# Reading a Binder Against ArdA, One Mutant at a Time

The target is the antirestriction protein ArdA from Corynebacterium.

Target sequence: MERHTLDERAPAWDPETEAAWYQWRPRIAPEHQDAAWKLYMDDPDAFLVYLDHYYLDEQPEDIRADLESIFFGSYDTREAWAQEVIEVLGWDAALRQALQAASIPEEAVSWRPEVLLEHAASMGFRFYSRGGRIHVFAE

Starting binder sequence: RRRLRPVRYLVKRRDDEDGIDYEVYVVFPDGHEYRLDFYKDPETGSLYVVLYDGDTPIYRHFVTKNPGDLVKYAKKLAFLIVFLLDQ

Predicted complex (target, then binder):
């Protein structure tokens, strides 16, 4: 049904999200409209967070580049973000190597992600909840 | 915030006598350039990365799991490079 393809048949369609997009659309600079639509369709929750908290203050030349420069990712929980950071920085690998060298079972030691979360703001990270997920931006 | 965020990533695959799979160059707004070299240990299959300022290694850690998409992993690490430089 060709006419229904424009309805998207999006099962995750949310009236609040659509309303937020329509309120934003006239406030987005004309030169950004095509890119903004694509960014919205790709990840509406993360993009609406970007619009709410960053777009007007940043006044970017390239909206996609600006979003990509500050958007770290979306996570089910803040702890999932912290665990990824520990893995990416190599801290988990270094800990596991030290435990093996000392013959300490890996099960005896675990990370406390709440400690990293306590320092997240001083590291420049901001957490926003939307659509059941946590969206993380680095300021 | 702008002063500390990378503005450019340049990914090169190396034709390598040292086992390096990728170099990722990270360029900051003031023109400073850093390099991330990703190495695979041929005996264990473990990956690790070294962060260079010019020719000087300034940070080193292990990646003990195959990250799958190494370029995506390198970009996440480069995103966090500000944190590493502030330590």
């Amino acid at each position: 049904m060709e006419r229904h393809t424009l309805d998207e048949r999006a099962p995750a369609w949310d009236p609040e999200t659509e309303a937020a997009w329509y309120q934003w659309r006239p406030r987005i600079a004309p030169e950004h409209q095509d890119a903004a639509w694509k960014l919205y369709m790709d990840d509406p929750d993360a993009f609406l967070v970007y619009l709410d908290h960053y777009y007007l203050d940043e006044q970017p030349e390239d909206i996609r580049a600006d979003l990509e420069s500050i958007f770290f990712g979306s996570y089910d929980t803040r702890e999932a973000w912290a665990q990824e950071v520990i893995e990416v920085l190599g801290w988990d690998a270094a800990l596991r190597q030290a435990l093996q060298a000392a013959s300490i079972p890996e099960e005896a030691v675990s990370w406390r992600p709440e400690v990293l979360l306590e320092h997240a703001a001083s590291m420049g990270f901001r957490f926003y909840s939307r659509g059941g997920r946590i969206h993380v931006f680095a300021e | 915030r702008r002063r500390l965020r990378p503005v450019r990533y340049l990914v090169k695959r190396r034709d390598d006598e040292d086992g390096i799979d990728y170099e990722v160059y990270v360029v900051f707004p003031d023109g400073h350039e850093y390099r991330l070299d990703f190495y695979k240990d041929p005996e264990t299959g473990s990956l690790y990365v070294v962060l260079y300022d010019g020719d000087t290694p300034i940070y080193r850690h292990f990646v003990t799991k195959n990250p799958g998409d190494l370029v995506k992993y390198a970009k996440k690490l480069a995103f966090l490079i500000v944190f590493l430089l502030d330590q």

Everything said here about binding, structures and outcomes alike, rests on computational structure prediction, not on measurement.

## P6I and F83W

Begin with two replacements in the binder. P6 sits in a loop near the start of the chain and has no steady contact with the target. F83 lies near the end of the binder's helix, against the target's M123. How does making P6I and F83W together alter the predicted interaction?

It leaves it essentially unaltered, so the parent stays as it was. In the model, W83 keeps M123 and adds the target's W91, while I6 still touches nothing steadily. Meanwhile the binder's R5 loses its contact with the target's I70. Perhaps the gain and the loss offset each other.

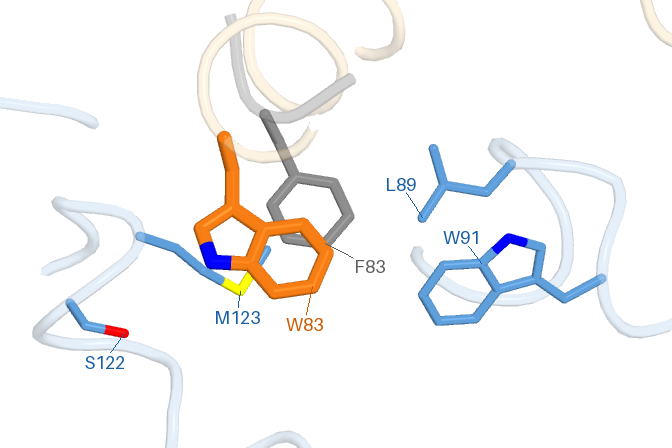
F83W in close-up, with the old side chain in gray, the new one in orange and the target's L89, W91, S122 and M123 in blue. Here and below, any dashes link polar atoms that lie close in one sampled model; some don't hold up in repeat predictions, and the text doesn't count them.

## F38Y, F62P, K65A and Y73H

Now take four at once. F38 and F62 sit in strands of the binder and K65 in a loop, none with a steady target contact. Y73, on the helix, rests on the target's V88 and hydrogen-bonds to that residue's backbone. Is this mutant predicted to bind worse than the parent?

No, it is predicted to bind better, and it becomes the new parent. P62 now meets the target's A93, a small nonpolar partner that plausibly suits proline. H73 keeps its contact with V88 but loses the hydrogen bond. Positions 38 and 65 still touch nothing, and since the four came together, none can claim the credit.

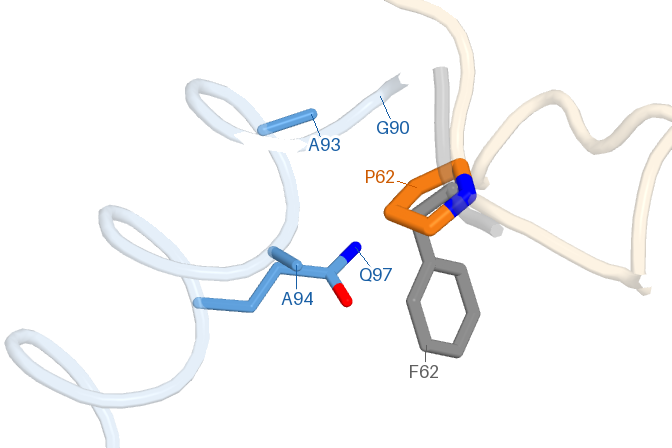
F62P in close-up, with the target's G90, A93, A94 and Q97.

## K76R, L77Q, F79S and L80F

These four all fall on the helix, at the heart of the contact. K76 forms a salt bridge with the target's E84, hydrogen-bonds to Y75 and to the backbone of F72, and lies along F72, E84 and V88. L77 touches V88 and L89. F79 reaches S69, I70, F72 and A138, and L80 reaches V85, V88, L89 and F125. Is the mutant predicted to bind less well than the parent?

Yes, it is predicted to bind far less well, and the parent is kept. The prediction no longer settles on one arrangement, so there are no new contacts to read. A likely contributor is polarity: Q77 and S79 put polar groups where leucine and phenylalanine had met mostly nonpolar neighbors. The replacements are not separated, so this remains an inference.

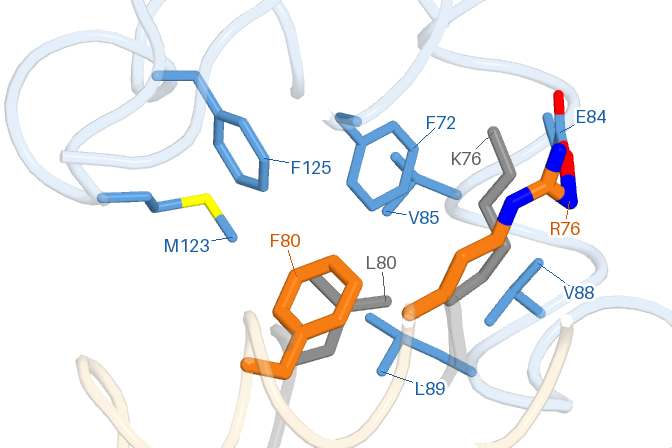
K76R and L80F in close-up, with the target's F72, E84, V85, V88, L89, M123 and F125.

## V50I, T56V and L84I

Here each new side chain is close in size to the old one. V50 and T56 sit in binder strands, away from any steady target contact. L84, near the end of the helix, rests on the target's L89. What do these three replacements do to the predicted binding?

They leave it about where it was, and the parent does not change. I84 still rests on L89, as one might expect when one nonpolar side chain replaces another of the same size. The binder's R5 also picks up the target's S69, with no clear benefit in the prediction.

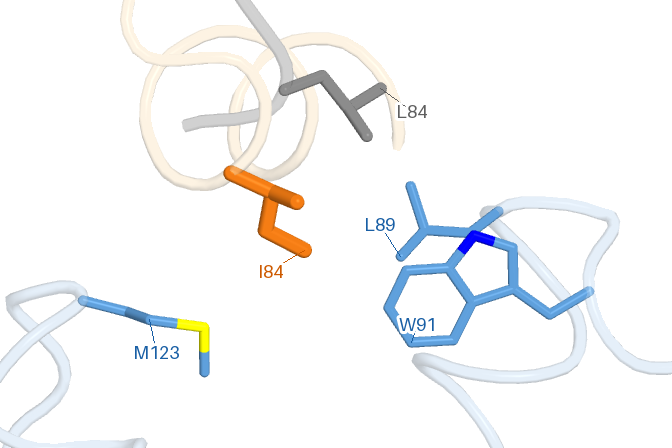
L84I in close-up, with the target's L89, W91 and M123.

## R5F, S46K, K76R and L80M

Look next at a mutant that spans the loop, a strand and the helix. R5 only grazes the target's S69, A138 and E139, and S46 touches nothing steadily. K76 has its salt bridge to E84, its hydrogen bonds to Y75 and the F72 backbone, and its contacts with F72, E84 and V88. L80 lies against V85, V88, L89 and F125. How is the interaction altered?

It is predicted to be greatly diminished, and the parent stands. Again the model offers no dependable placement, so the contacts cannot say which replacement does the harm. K76R preserves the positive charge, which suggests that charge alone may not be enough at 76, though its companions may be to blame.

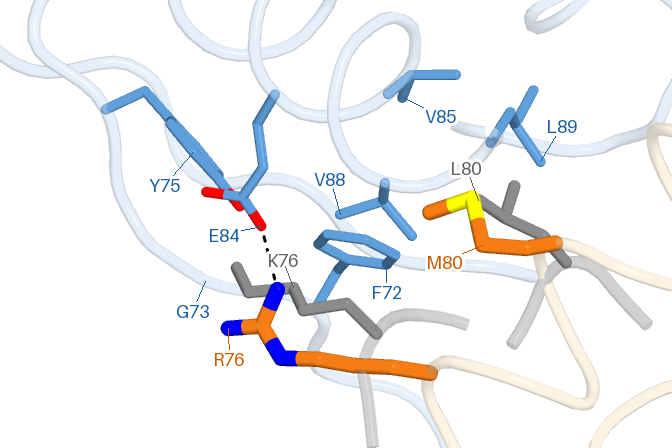
L80M and K76R in close-up, with the target's F72, G73, Y75, E84, V85, V88 and L89.

## K76E, L77F, F79M and F83V

Suppose the charge at 76 is reversed while three nonpolar neighbors change. K76 holds E84, Y75, F72 and V88 as before, L77 touches V88 and L89, F79 covers S69, I70, F72 and A138, and F83 meets M123. Is this mutant worse than the parent?

Yes, it is predicted to be worse, and it is set aside. The binder shifts on the target. E76 now lies near F72 and L89, with its negative charge close to the target's E84, and that repulsion probably hurts. F77 keeps only L89, M79 touches I70, F71 and F72, and V83 reaches M123 and F125. The binder's K75 gains contact with E68 and hydrogen bonds to the backbones of E68 and F71, but H61 loses L89, and L80 loses V85 and V88.

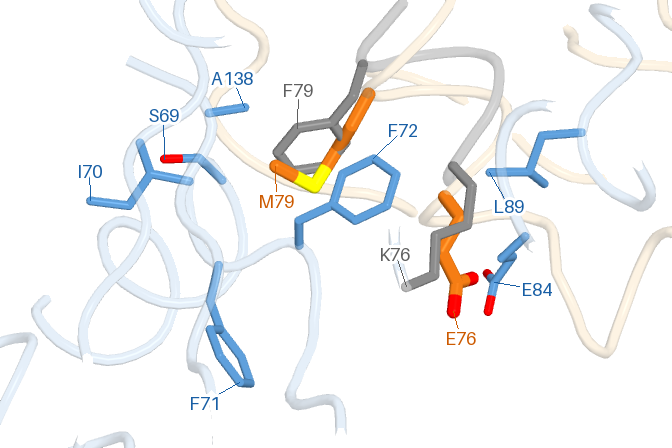
F79M and K76E in close-up, with the target's S69, I70, F71, F72, E84, L89 and A138.

## R5N, K76N and L77D

What if two positive charges go and a negative one arrives? In the parent, R5 merely brushes S69, A138 and E139. K76 pairs with E84, hydrogen-bonds to Y75 and the F72 backbone, and lies on F72, E84 and V88. L77 sits against V88 and L89. Would one expect this mutant to bind less well?

Yes, it is predicted to bind much less well, and the parent remains. No reliable arrangement emerges, so the new side chains cannot be placed. The likeliest reason is that N76 has no charge to pair with E84 and D77 brings a charge toward nonpolar V88 and L89, but the three replacements are never tested apart.

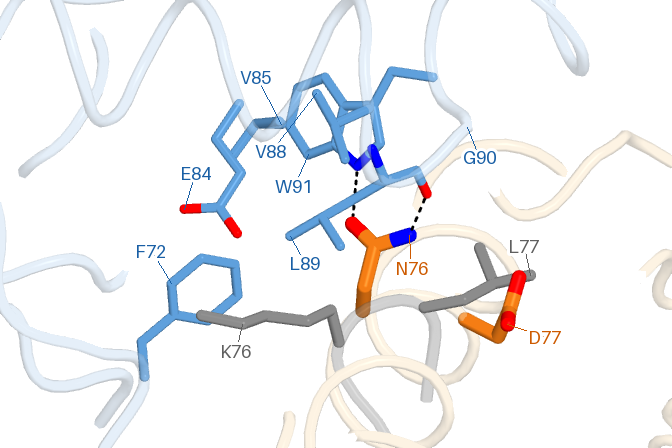
K76N and L77D in close-up, with the target's F72, E84, V85, V88, L89, G90 and W91.

## K72Y and F83W

Return to the helix with two aromatic replacements. K72 has no steady contact with the target, while F83 rests on M123. What do K72Y and F83W do to the predicted binding?

They leave it about the same, and the parent is unchanged. Yet the contacts look richer. Y72 touches the target's E84 and hydrogen-bonds to it, W83 meets L89, W91 and M123, and H73 now hydrogen-bonds to the backbone of V88. Why the additions bring no predicted gain, the contacts do not show.

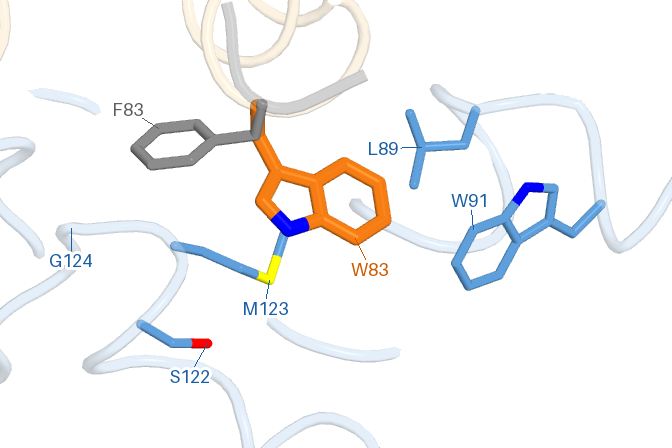
F83W in close-up, with the target's L89, W91, S122, M123 and G124.

## G54D, H61I and F83W

Three regions change here. G54 is in a loop with no steady target contact. H61, on a strand, touches the target's L89 and G90 and hydrogen-bonds to the backbone of V88. F83 rests on M123. How is the interaction altered?

It is predicted to be enhanced, and this mutant becomes the parent. I61 keeps L89 but gives up G90 and the hydrogen bond, while H73 now makes a hydrogen bond to that same V88 backbone. W83 spans W91 and M123, and P62 adds G90, though L84 loses L89. A large aromatic side chain plausibly suits W91, but F83W came with other changes each time, so it cannot take the credit alone.

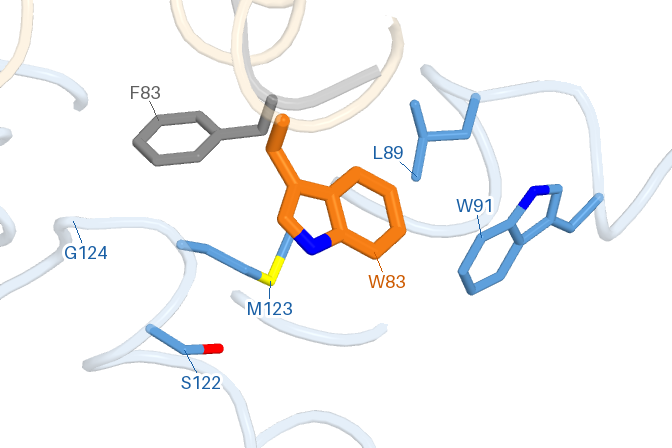
F83W in close-up, with the target's L89, W91, S122, M123 and G124.

## V24A and Y52F

Now step away from the interface. V24 and Y52 both sit in binder strands, and neither has a steady contact with the target. Is the mutant with V24A and Y52F worse than the parent?

No, it is predicted to be about equivalent, and the parent stays. A24 and F52 touch nothing on the target either. That fits a simple inference: modest changes far from the contact may matter little, provided the fold tolerates them.

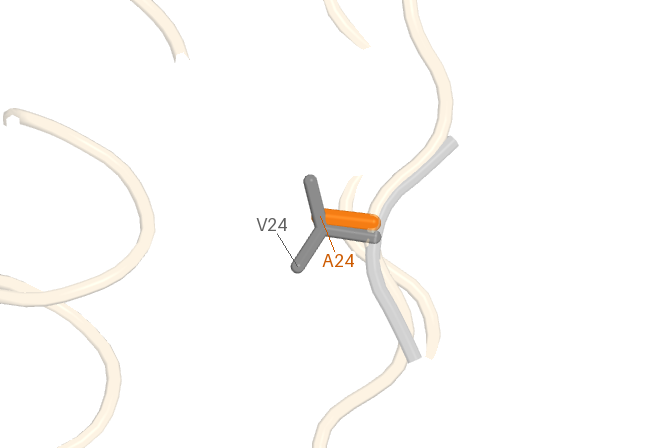
V24A in close-up, with no target residue close enough to be drawn.

## L10V and P29D

Two more positions lie off the interface: L10 in a strand and P29 in a loop, neither with a steady target contact. Are L10V and P29D predicted to make the binder worse than the parent?

No, better binding is predicted, and this mutant becomes the parent. Neither new side chain touches the target, but the binder's first loop does more. R3 hydrogen-bonds to the backbone of M123, and R5 forms a salt bridge with D66 and touches S69. Opposite charges explain the appeal of R5 beside D66. How the distant replacements bring this about, or which one matters, the contacts do not reveal.

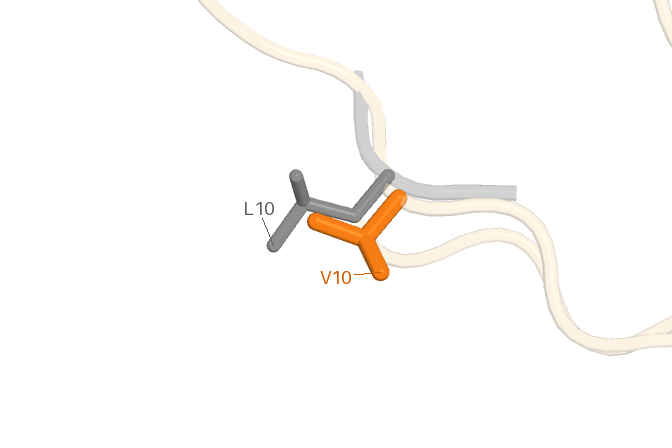
L10V in close-up, with no target residue close enough to be drawn.

## R3G and I61Q

If R3 now has a role, what happens when its side chain is removed? R3 hydrogen-bonds to the M123 backbone and rests on A138 and E139, while I61 touches L89. What does the pair R3G and I61Q do to binding?

It leaves the predicted binding about unchanged, so the parent is kept. G3 has no steady contact, and Q61 trades L89 for G90. Elsewhere, the binder's S46 hydrogen-bonds to the target's Q97, Y59 hydrogen-bonds to the L89 backbone, and P62 reaches Q97. These additions may compensate for what R3 gives up.

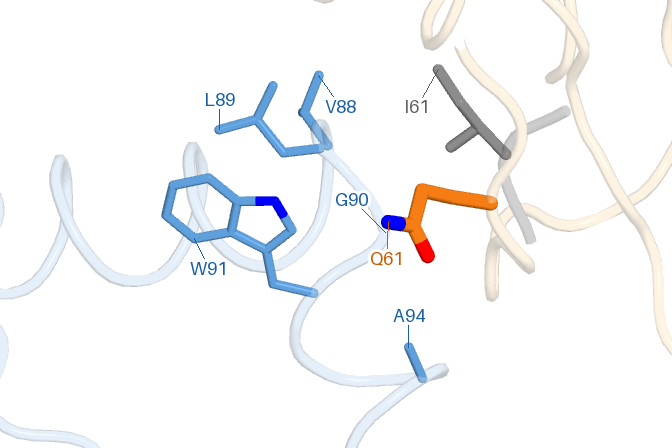
I61Q in close-up, with the target's V88, L89, G90, W91 and A94.

## R5Y, P62G, L77Y and L80Q

Four contacting residues change together. R5 pairs with D66 and touches S69 and I70, P62 lies against G90 and A93, L77 rests on V88, and L80 on V85, L89 and F125. How does this mutant alter the interaction?

The interaction is predicted to be greatly diminished, and the parent stays. The model gives no trustworthy placement for the new side chains. One probable cost is that tyrosine at 5 lacks the positive charge that pairs with D66, though any of the other three could contribute.

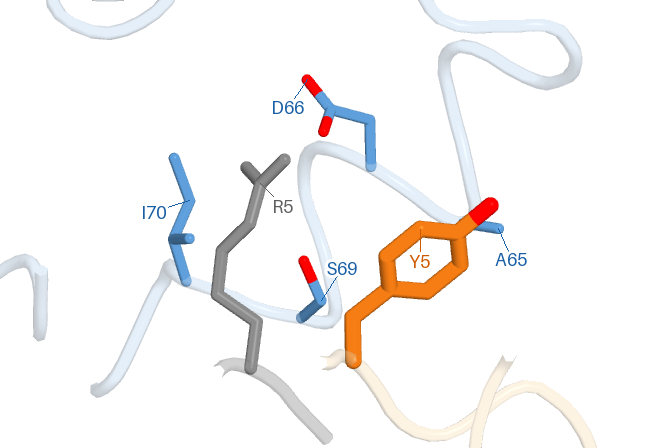
R5Y in close-up, with the target's A65, D66, S69 and I70.

## P6I, Y22N and D69E

These three look peripheral. P6 only skims the target's S69, while Y22, in a strand, and D69, in a loop, have no steady contact. Is this mutant worse than the parent?

Yes, it is predicted to be far worse, and it is not carried forward. Yet the contacts hardly move: I6 still skims S69, positions 22 and 69 still touch nothing, and R5 loses S69. That is too little to explain so large a drop. Y22N might disturb the binder's own fold, since it replaces a large aromatic with a small polar side chain, but nothing here isolates it.

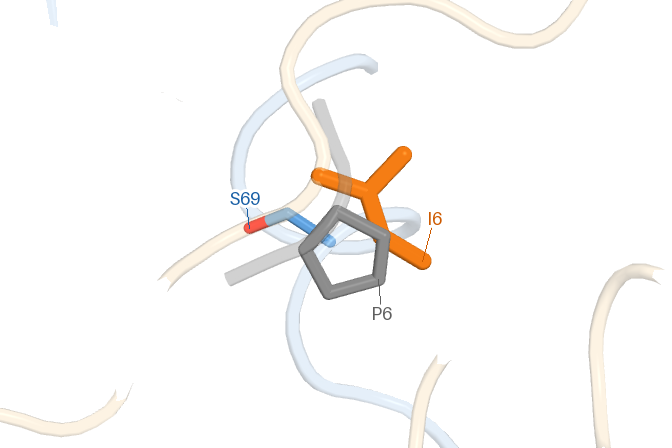
P6I in close-up, with the target's S69.

## P62Y and W83L

Consider two residues that both meet the target directly. P62 rests on G90 and A93, and W83 on W91 and M123. Is the mutant with P62Y and W83L predicted to bind less well than the parent?

Yes, it is predicted to bind much less well, and the parent remains. Y62 only grazes G90, A93 and Q97. L83 keeps M123 and gains F125 but loses W91, perhaps because leucine is smaller than tryptophan. The two effects cannot be told apart.

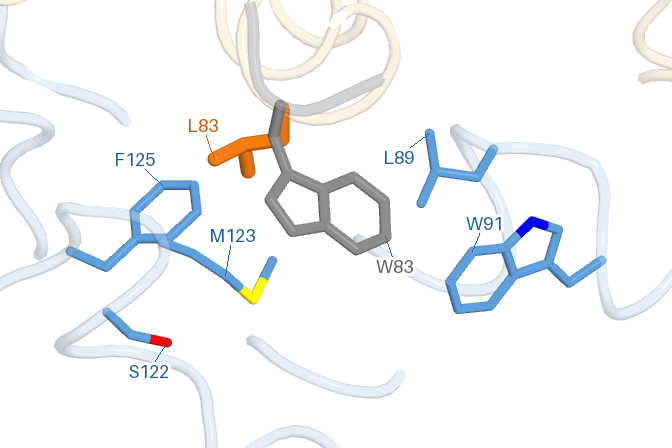
W83L in close-up, with the target's L89, W91, S122, M123 and F125.

## R3I, R5F and W83F

Two arginines become nonpolar here, and the tryptophan becomes a phenylalanine. R3 hydrogen-bonds to the M123 backbone and touches A138 and E139, R5 pairs with D66 and rests on S69 and I70, and W83 meets W91 and M123. What do the three replacements do to binding?

They are predicted to impair it badly, and the parent is kept. F83 still meets W91 and M123, and adds L89. The visible losses are in the loop, where I3 has no steady contact and F5 barely reaches S69. Losing the charge that pairs with D66 is a reasonable suspect, not a proven one.

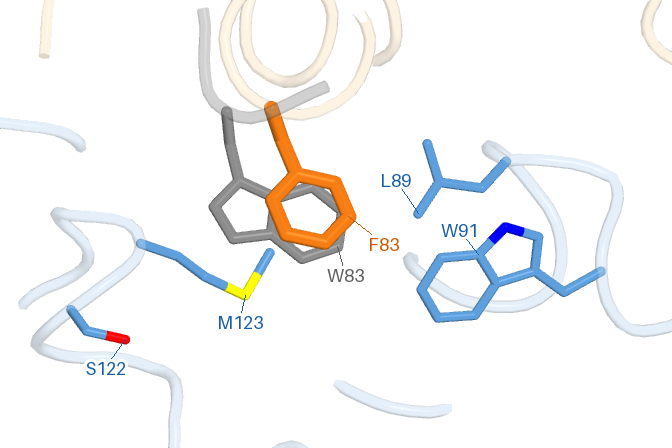
W83F in close-up, with the target's L89, W91, S122 and M123.

## R1Y, R3W, F79Y and L80F

Aromatics now arrive in both the loop and the helix. R1 hydrogen-bonds to the backbone of Y54, and R3 to that of M123 while touching A138 and E139. F79 covers S69, I70, F71, F72 and A138, and L80 covers V85, L89 and F125. How is the interaction altered?

It is predicted to be diminished, and the parent stands. The helix keeps most of its contacts: Y79 loses only F71 as a packing partner and hydrogen-bonds to the backbones of E68 and F71, while F80 adds F72, V88 and M123. Y1 and W3, however, have no steady contact. The lost arginine hydrogen bonds may therefore be the cost, though the changes are not separated.

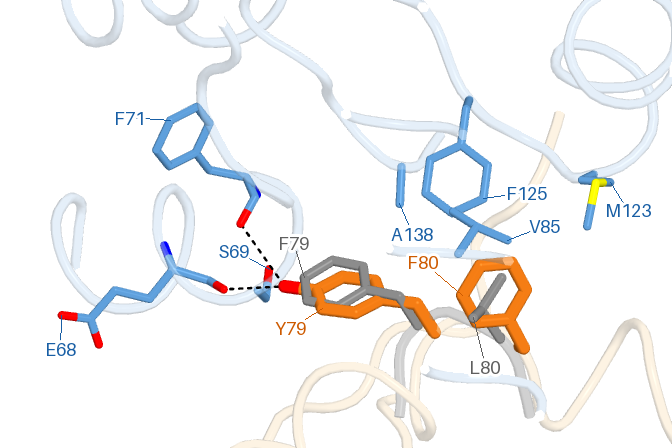
F79Y and L80F in close-up, with the target's E68, S69, F71, V85, M123, F125 and A138.

## R1D, P6R, I61R and L77A

This set touches loop, strand and helix. R1 hydrogen-bonds to the Y54 backbone, P6 skims S69, I61 rests on L89, and L77 on V88. Is this mutant worse than the parent?

Yes, it is predicted to be far worse, and the parent is retained. The binder shifts. D1 just brushes E139, R6 touches nothing steadily, R61 moves to G90, and A77, smaller than leucine, only grazes V88. R3 loses M123 and E139, and R5 loses its salt bridge with D66. New contacts from Y59 to the L89 backbone, P62 to Q97 and L80 to F72 do not rescue the prediction. Placing D1 near E139 sets like charges together, which probably does not help.

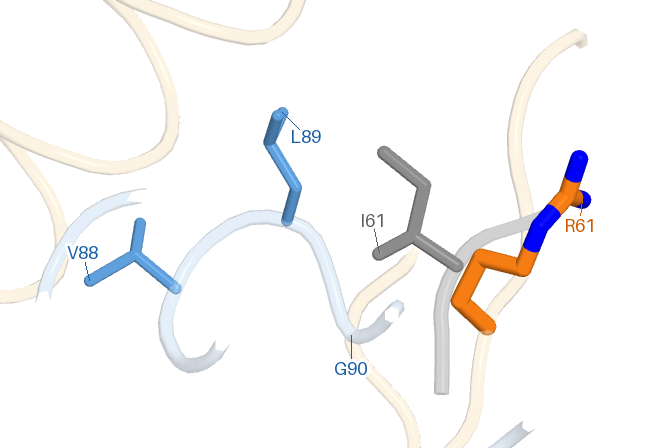
I61R in close-up, with the target's V88, L89 and G90.

## The best design

The best design is therefore the mutant that gained L10V and P29D, which also carries F38Y, G54D, H61I, F62P, K65A, Y73H and F83W. It is predicted to bind far better than the start, with a confidently modelled interface.

Final binder sequence: RRRLRPVRYVVKRRDDEDGIDYEVYVVFDDGHEYRLDYYKDPETGSLYVVLYDDDTPIYRIPVTANPGDLVKHAKKLAFLIVWLLDQ

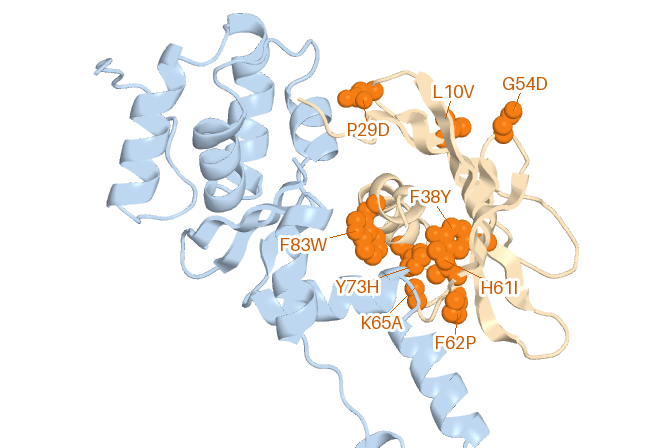
The whole final complex, with the target in pale blue, the binder in pale orange and the side chains that differ from the start as orange spheres.

## What this target wants from a binder

What do the predictions favor? First, a helix with a lysine at 76, facing the target's E84, Y75 and F72. Arginine, asparagine and glutamate there all appear in mutants predicted to be worse, though always in company. Beside it, the predictions favor leucine at 77 and 80 and phenylalanine at 79, nonpolar side chains for V88, V85, L89, F125, I70 and F72. Every replacement tried at these three positions sits in a losing set, so polar, charged or undersized choices look risky, and even other large nonpolar ones are unproven. At 84, isoleucine seems to serve about as well as leucine.

At 83, tryptophan reaches W91 and M123 and belongs to the best design, but it twice brought no predicted gain in other sets. At 62, proline suits G90 and A93, while glycine and tyrosine appear only in losing sets. Position 61 is more forgiving: histidine, isoleucine and glutamine all feature in competitive designs, whereas arginine does not.

In the first loop, the predictions favor arginine at 5 to pair with D66, and arginine at 1 and 3 to hydrogen-bond with the target's backbone. R3 is not strictly required, since glycine was tolerated alongside I61Q. Avoid negative charge near E84 or E139. And do not assume that residues far from the target are free to change: some such sets were neutral, one helped, and one was followed by a large predicted loss that the contacts cannot explain.